The binder covered a largely helical surface of an O-methyltransferase from Desulfurococcus sp., where tyrosines and a methionine lay among lysines and arginines. Everything said here about structures and binding was predicted by computation, and none of it was measured.

Target sequence: MCYSNGLLKYLNYLEKASDRMFIPRIDREDGLALYTLVSMLVENKRSFTAVDAGAGVGYSTLWIVASLDALCVKGVVYAVERNRGRYEVLKRNFENVKSKCVEVKLVNQDALDFIKAFGDGEIDFVFVDIDKHAYRQFFNEAVKKVRPRGAIAFHNAYVDEVAKSFKDVMSGESGFVATIIPTQEGILLVRIP

Starting minibinder, 63 residues: MDELFDELSAIMDEYADILRANGDSFDPALDIDSKAAGVIDDEEGMEELIEEARELLEEAKAR

Co-folded model of the target and the binder:
């Protein structure tokens, strides 16, 4: 029997709550992709550090947290949101979220500035849903901070600016293994060697 | 418990529409949403939250 995680129930609720507030969120299929990716990236690790860059109201964050929580992996998940208004909603949405294994850290900061503060290889996974023109600069920094065999995932992979900006990564010429998970808006997934 | 979350969400959809139409603050709605996280596995607590949400909705309708 698959025991339903209480966080998944709140996830379903938050999906609707975001919609009635007219606050952008990823699609459910994107969330399921994140959940699955995180569960696979854990492998046999005893701890896991993730960054949700452009967390919005925390819908994507909650997918990542729920994945780690279901496996009871000792996790730290940073939810990074630059917009003060969205950050206040993010704070409210997570005020009463509890996990035995996962710590959620809420950060009201520009994601590019925040990611620079990490040491090399300290992060297992980064999900990116910030301003698309900043994706390449963010990647250049994040690739240093994510561990070997970790991953970086970018939402809106089918947007022309994103596709053009990552041609070298997608071709394999730069030494990365990358693909697009074909959700409606696309998730560009890059494995760090 | 899934039915209770659906019931709460339906109440909040209507409440948010009224708040938006009146130009009212969404703070009370955000408070309900936050409290929902705290009663994930507490049916009695969720039923109490639903009643709180209904009271907010009825107050908004009376304006």
């Amino acid at each position: 029997m698959c025991y339903s995680n209480g966080l998944l129930k709140y996830l379903n609720y938050l999906e609707k709550a975001s919609d009635r507030m007219f606050i952008p969120r990823i699609d459910r299929e994107d969330g399921l992709a994140l959940y699955t990716l995180v569960s696979m990236l854990v492998e046999n690790k005893r701890s896991f550090t993730a960054v949700d860059a452009g967390a919005g109201v925390g819908y994507s964050t909650l997918w990542i947290v729920a994945s780690l929580d279901a496996l009871c992996v000792k996790g730290v998940v940073y939810a990074v949101e630059r917009n003060r208004g969205r950050y206040e909603v993010l704070k409210r949405n997570f005020e009463n979220v509890k996990s035995k294994c996962v710590e959620v850290k809420l950060v009201n900061q520009d994601a590019l500035d925040f990611i620079k503060a990490f040491g090399d290889g300290e992060i297992d996974f980064v999900f990116v849903d910030i301003d698309k023109h900043a994706y390449r600069q963010f990647f250049n920094e994040a690739v240093k901070k994510v561990r070997p065999r970790g991953a970086i995932a970018f939402h809106n992979a089918y947007v022309d600016e994103v596709a053009k900006s990552f041609k070298d990564v997608m071709s394999g010429e730069s030494g990365f293994v990358a693909t697009i998970i074909p959700t409606q808006e696309g998730i560009l997934l890059v494995r760090i060697p | 418990m899934d039915e209770l979350f659906d019931e709460l969400s339906a109440i909040m959809d209507e409440y948010a529409d009224i708040l938006r139409a009146n130009g009212d603050s969404f703070d009370p709605a955000l408070d309900i949403d936050s409290k929902a996280a705290g009663v994930i596995d507490d049916e009695e607590g969720m039923e109490e939250l639903i009643e709180e949400a209904r009271e907010l909705l009825e107050e908004a309708k009376a304006r």

The binder's first helix lay against target K9, Y13, K16 and R20. Its second reached target Y10, Y13 and R20, along with V89, R92, N96 and V97. Each variant was made from the incumbent, the best design so far, and compared with it. All edits were in the binder.

## Position 40

I40V was predicted to strengthen binding and became the incumbent. In the loop after the second helix, isoleucine had touched target G6 and Y10. Valine, one carbon smaller, kept only G6, while binder L30 gained target M21. The binder may have settled differently, though the contacts left the cause unclear.

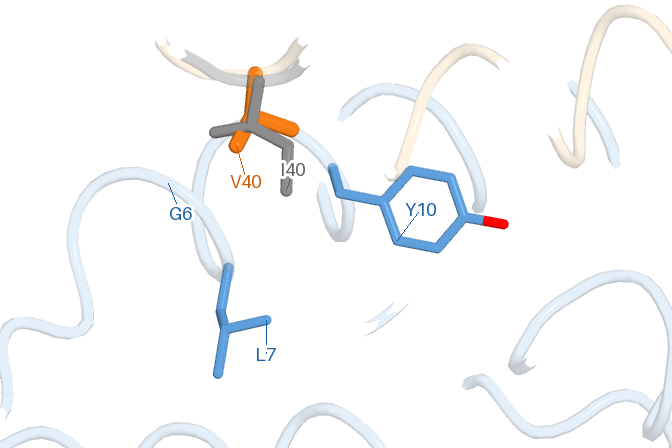
I40V beside target G6, L7 and Y10, with the old side chain gray, the new one orange and target residues blue. Here and below, any dashes link polar atoms that lie close in one sampled model; a bond that most other predictions lack is treated as absent in the text.

## Positions 31 and 41

D31Y with D41L scored far below the incumbent. Binder D31, in the second helix, had formed a salt bridge with target R92, and loop residue D41 had grazed target G6 and K9. The variant could not be placed reliably. Removing two acids near basic residues was a plausible cause.

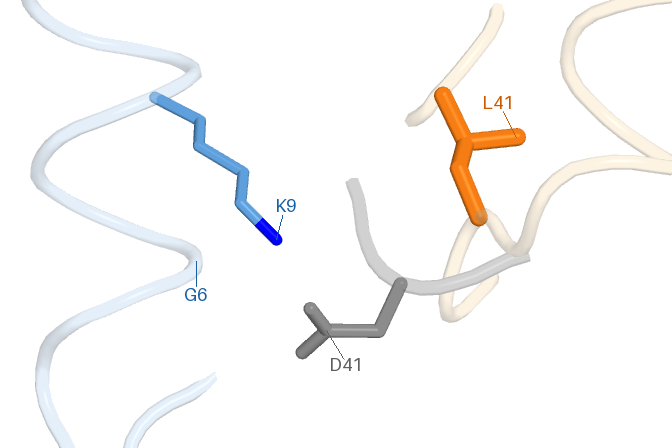
D41L near target G6 and K9, with the variant laid onto the earlier design's pose.

## Positions 12 and 37

Predicted binding was sharply reduced by M12Q with A37Y. Glutamine still lay against target R20, as methionine had. Tyrosine kept alanine's contacts with target Y10, N96 and V97, adding L7 and a hydrogen bond to the K98 backbone. But binder S34 lost hydrogen bonds to target R92 and N96, suggesting that the ring displaced the second helix.

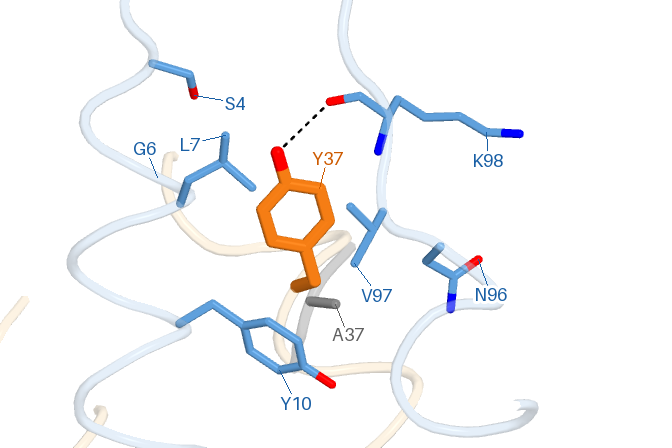
A37Y among target L7, Y10, N96, V97 and K98.

## Positions 16 and 34

A16V with S34A was predicted to be beneficial, and both were carried forward. Valine extended the first helix's contact from target R20 to M21. Alanine gave up serine's side-chain hydrogen bonds but rested against target R92 and kept the backbone bond to N96. Either small gain in nonpolar contact could have helped.

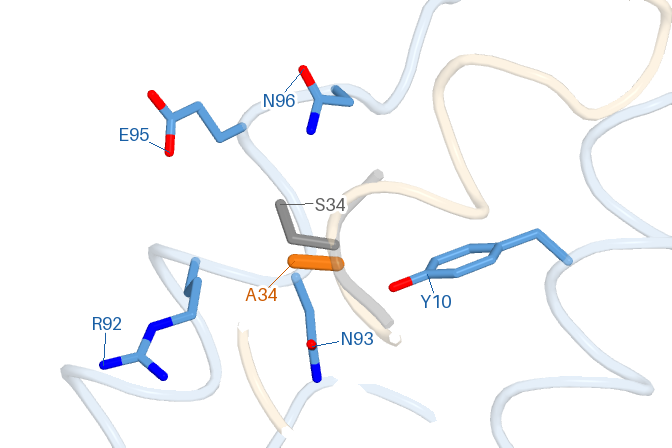
S34A beside target R92, N93, E95 and N96.

## Positions 27 and 34

D27A with A34L made binding far less likely, by the model. Binder D27 had held target R92 through a salt bridge and a backbone hydrogen bond; alanine made no lasting contact. Leucine added target M21, but the first helix lost links to target K16, R20 and M21 while gaining others at K9 and Y10, as though the binder had shifted.

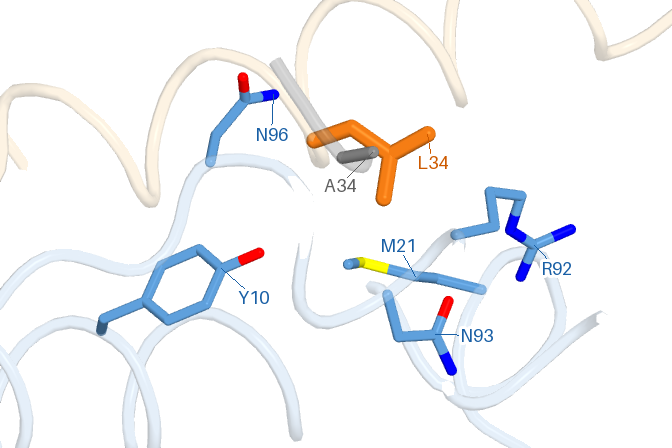
A34L near target M21, R92 and N96.

## Positions 9 and 30

S9A with L30F was predicted to weaken binding. Alanine stayed against target Y13, but only its backbone could hydrogen-bond to target R20. Phenylalanine added target I23 to leucine's contacts with M21, V89 and R92. Either the missing hydroxyl or the bulkier ring might have been responsible.

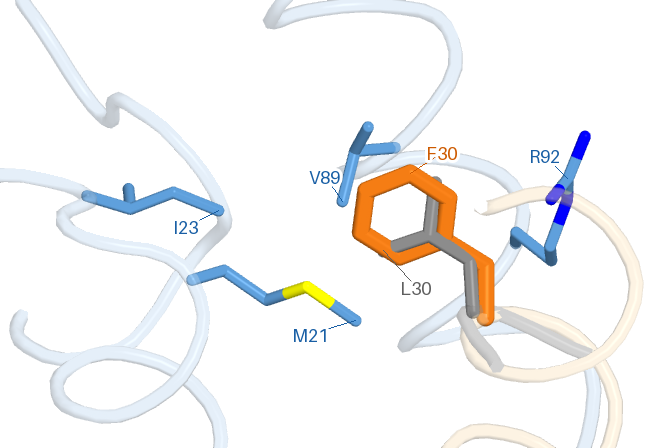
L30F among target M21, I23, V89 and R92.

## Positions 30 and 37

The variant carrying L30W and A37M scored far below the incumbent. Tryptophan reached target I23 but lost R92. Methionine reached target L7, while binder A36 lost target Y10. Both edits enlarged side chains already in contact, so crowding seemed likely.

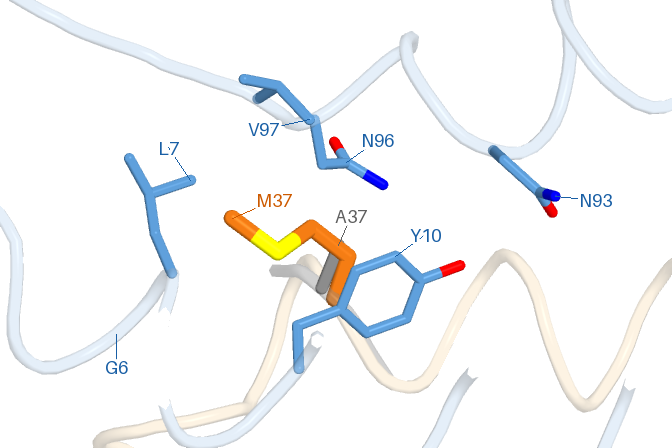
A37M among target L7, Y10, N96 and V97.

## Positions 9 and 33

With S9D and D33N, predicted binding was essentially unchanged, and the incumbent stayed. The new D9 formed salt bridges with target K16 and R20, while binder D6 lost its bridge to K16. Asparagine kept the hydrogen bonds to target Y10 and Y13 but lost A17 and the bridge to R20. In effect a charge moved between helices, and the changes may have cancelled.

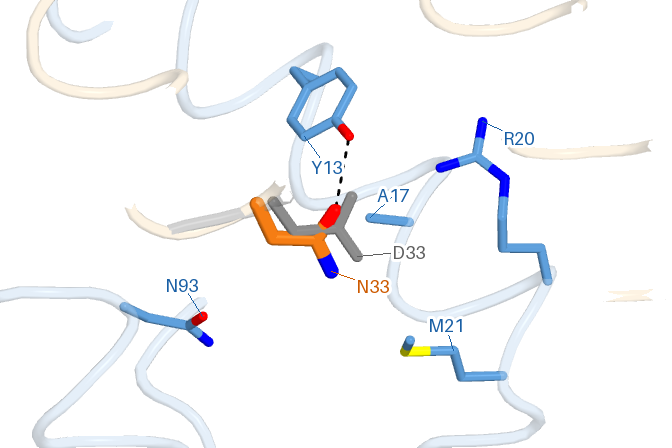
D33N near target Y13, A17 and R20.

## Positions 33 and 36

D33M with A36L was predicted to be strongly deleterious. Binder D33 had hydrogen-bonded to target Y13 and paired with R20, while A36 sat against target Y10 and Y13. No dependable binding arrangement emerged. Methionine could not replace those polar links, and leucine may have been too long beside the tyrosines.

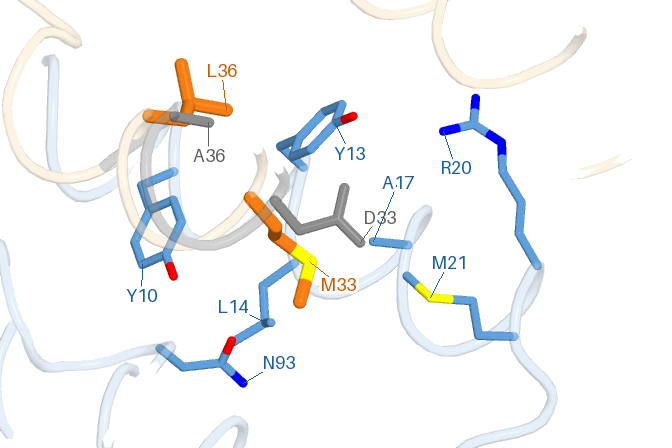
D33M and A36L near target Y10, Y13, A17 and R20.

## Positions 16, 27 and 37

Together, V16E, D27W and A37I greatly reduced predicted binding. Glutamate kept valine's contacts with target R20 and M21 without forming a salt bridge. Tryptophan traded the polar links to target R92 for packing against it and V89. Isoleucine reached target L7, while binder M12, R20 and L30 each lost a contact. The loss of the acid at 27 and the extra bulk at 37 both echoed earlier setbacks.

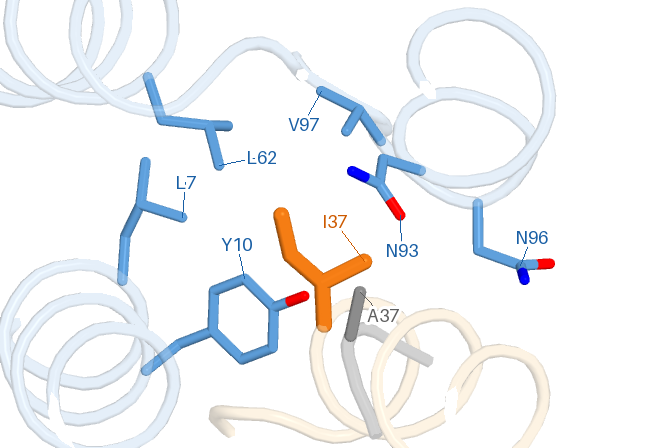
A37I among target L7, Y10, N96 and V97.

## Positions 34 and 38

A34I with G38A was predicted to weaken binding considerably. Isoleucine added target E95, and alanine pressed on target N96, which glycine had only brushed. Meanwhile binder D27 lost its backbone bond to target R92, A36 lost target Y10, and A37 lost target V97. The added bulk may have lifted the second helix.

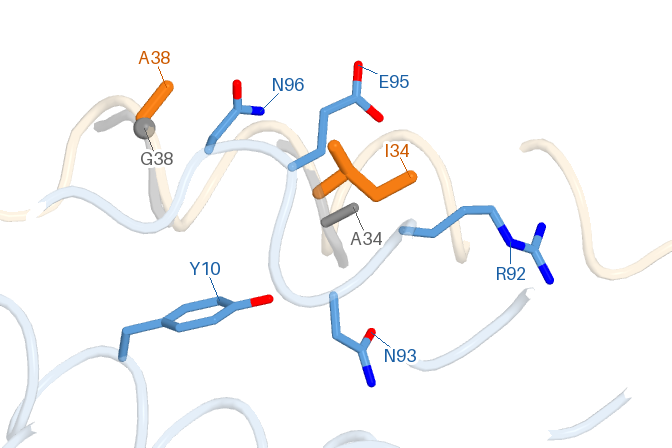
A34I and G38A near target R92, E95 and N96.

## Positions 13 and 33

By the model, a variant with D13S and D33F was much less likely to bind. Both aspartates, one on each helix, had formed salt bridges with target R20, and the variant found no convincing placement. The arginine had probably lost its acidic partners, and phenylalanine could not supply the hydrogen bond to target Y13.

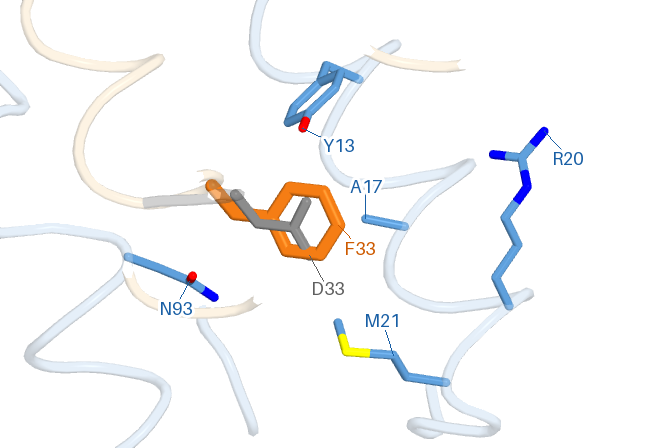
D33F near target Y13, A17 and R20.

## Positions 27 and 41

D27Q with D41Y scored below the incumbent. Glutamine scarcely reached target R92. Tyrosine met target Y3 and G6, hydrogen-bonding to the latter's backbone, but gave up the salt bridge D41 now made with target K9. Binder D2 picked up that lysine, apparently without offsetting the losses.

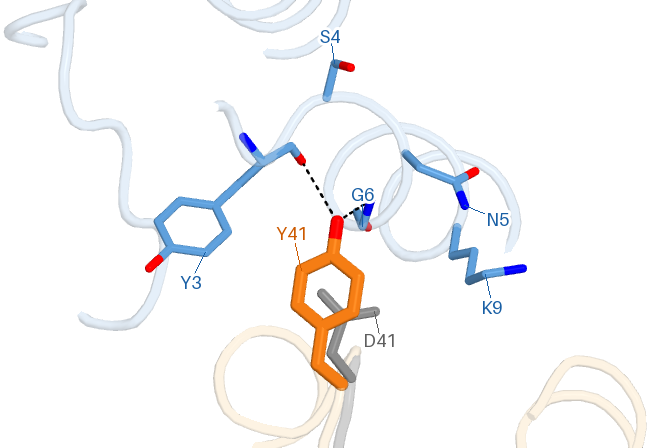
D41Y near target Y3, G6 and K9.

## Positions 33 and 36 again

Predicted binding was improved by D33N with A36V, which became the incumbent. Asparagine kept the hydrogen bond to target Y13, though not the links to Y10, A17 or R20. Valine retained both target tyrosines, perhaps filling the space better than alanine, and binder V40 gained target K9. Binder D6 and S9 lost their bonds to target K16 and R20. Since D33N had also appeared in a neutral variant, valine was a plausible contributor, but it was never tested alone.

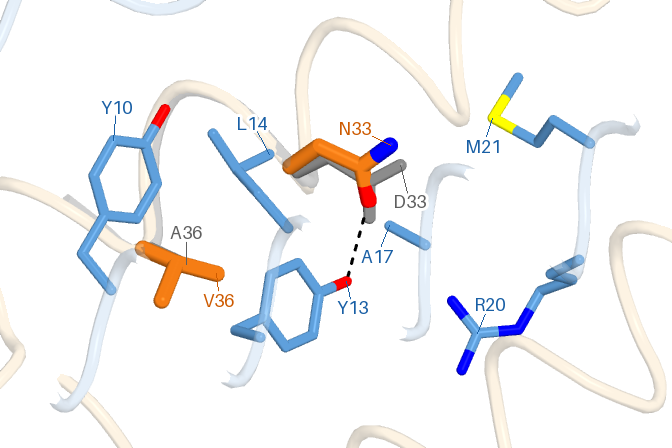
D33N and A36V near target Y10, Y13, A17 and R20.

## Positions 9, 20 and 26

The combination of S9D, R20K and F26E was predicted to strengthen binding and was kept. Where serine had become loosely engaged, aspartate lay against target Y13 and formed salt bridges with K16 and R20, plausibly replacing the charge lost at binder position 33. Lysine moved the hydrogen bond from the backbone of target R20 to that of M21 and touched both M21 and F22. Glutamate, in the loop between the helices, kept phenylalanine's contact with target M21, and binder A29 joined it. The three contributions could not be separated.

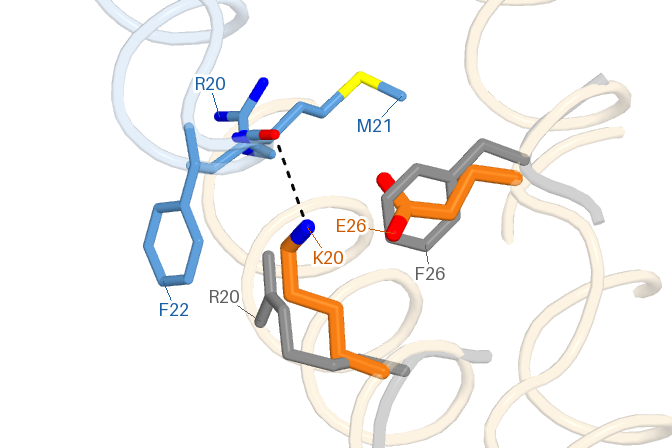
R20K and F26E beside target R20, M21 and F22.

## What the target wanted

That variant was the best overall. It scored far above the start, with a confidently predicted interface, and carried S9D, A16V, R20K, F26E, D33N, S34A, A36V and I40V.

Final sequence: MDELFDELDAIMDEYVDILKANGDSEDPALDINAKVAGVVDDEEGMEELIEEARELLEEAKAR

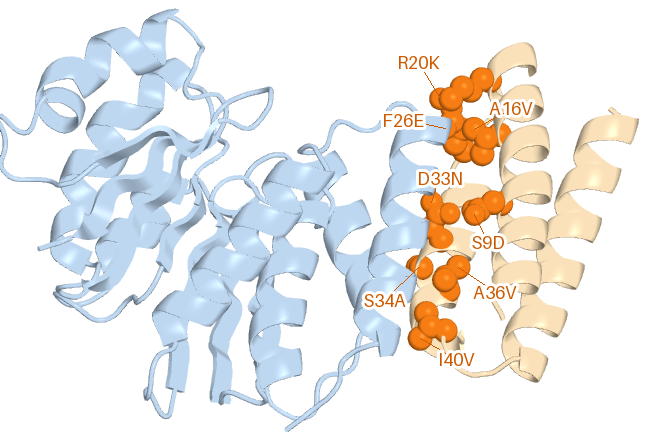
The final complex, with the target pale blue, the binder pale orange and side chains that differ from the start as orange spheres.

The predictions favored acids facing the target's basic residues: binder D9 and D13 at target R20, with D9 also reaching K16; binder D27 and D31 at target R92; and binder D41 at target K9. Binder position 33 suited asparagine or aspartate, either able to hydrogen-bond to target Y13.

Between these polar links, the predictions favored modest nonpolar side chains: binder V16 and L30 around target M21, V36 and V40 at the target's tyrosine-bearing helix, and A34 and A37 against target N96. Binder F5, L8 and M12 supplied further packing throughout.

The changes to avoid were bulk at binder positions 34 and 37, aromatics at 30, large hydrophobic residues at 33, and loss of the acids facing target R92. These were tested only alongside other edits, so the warnings remained inferences. Across them, reaching more target residues did not by itself improve predicted binding.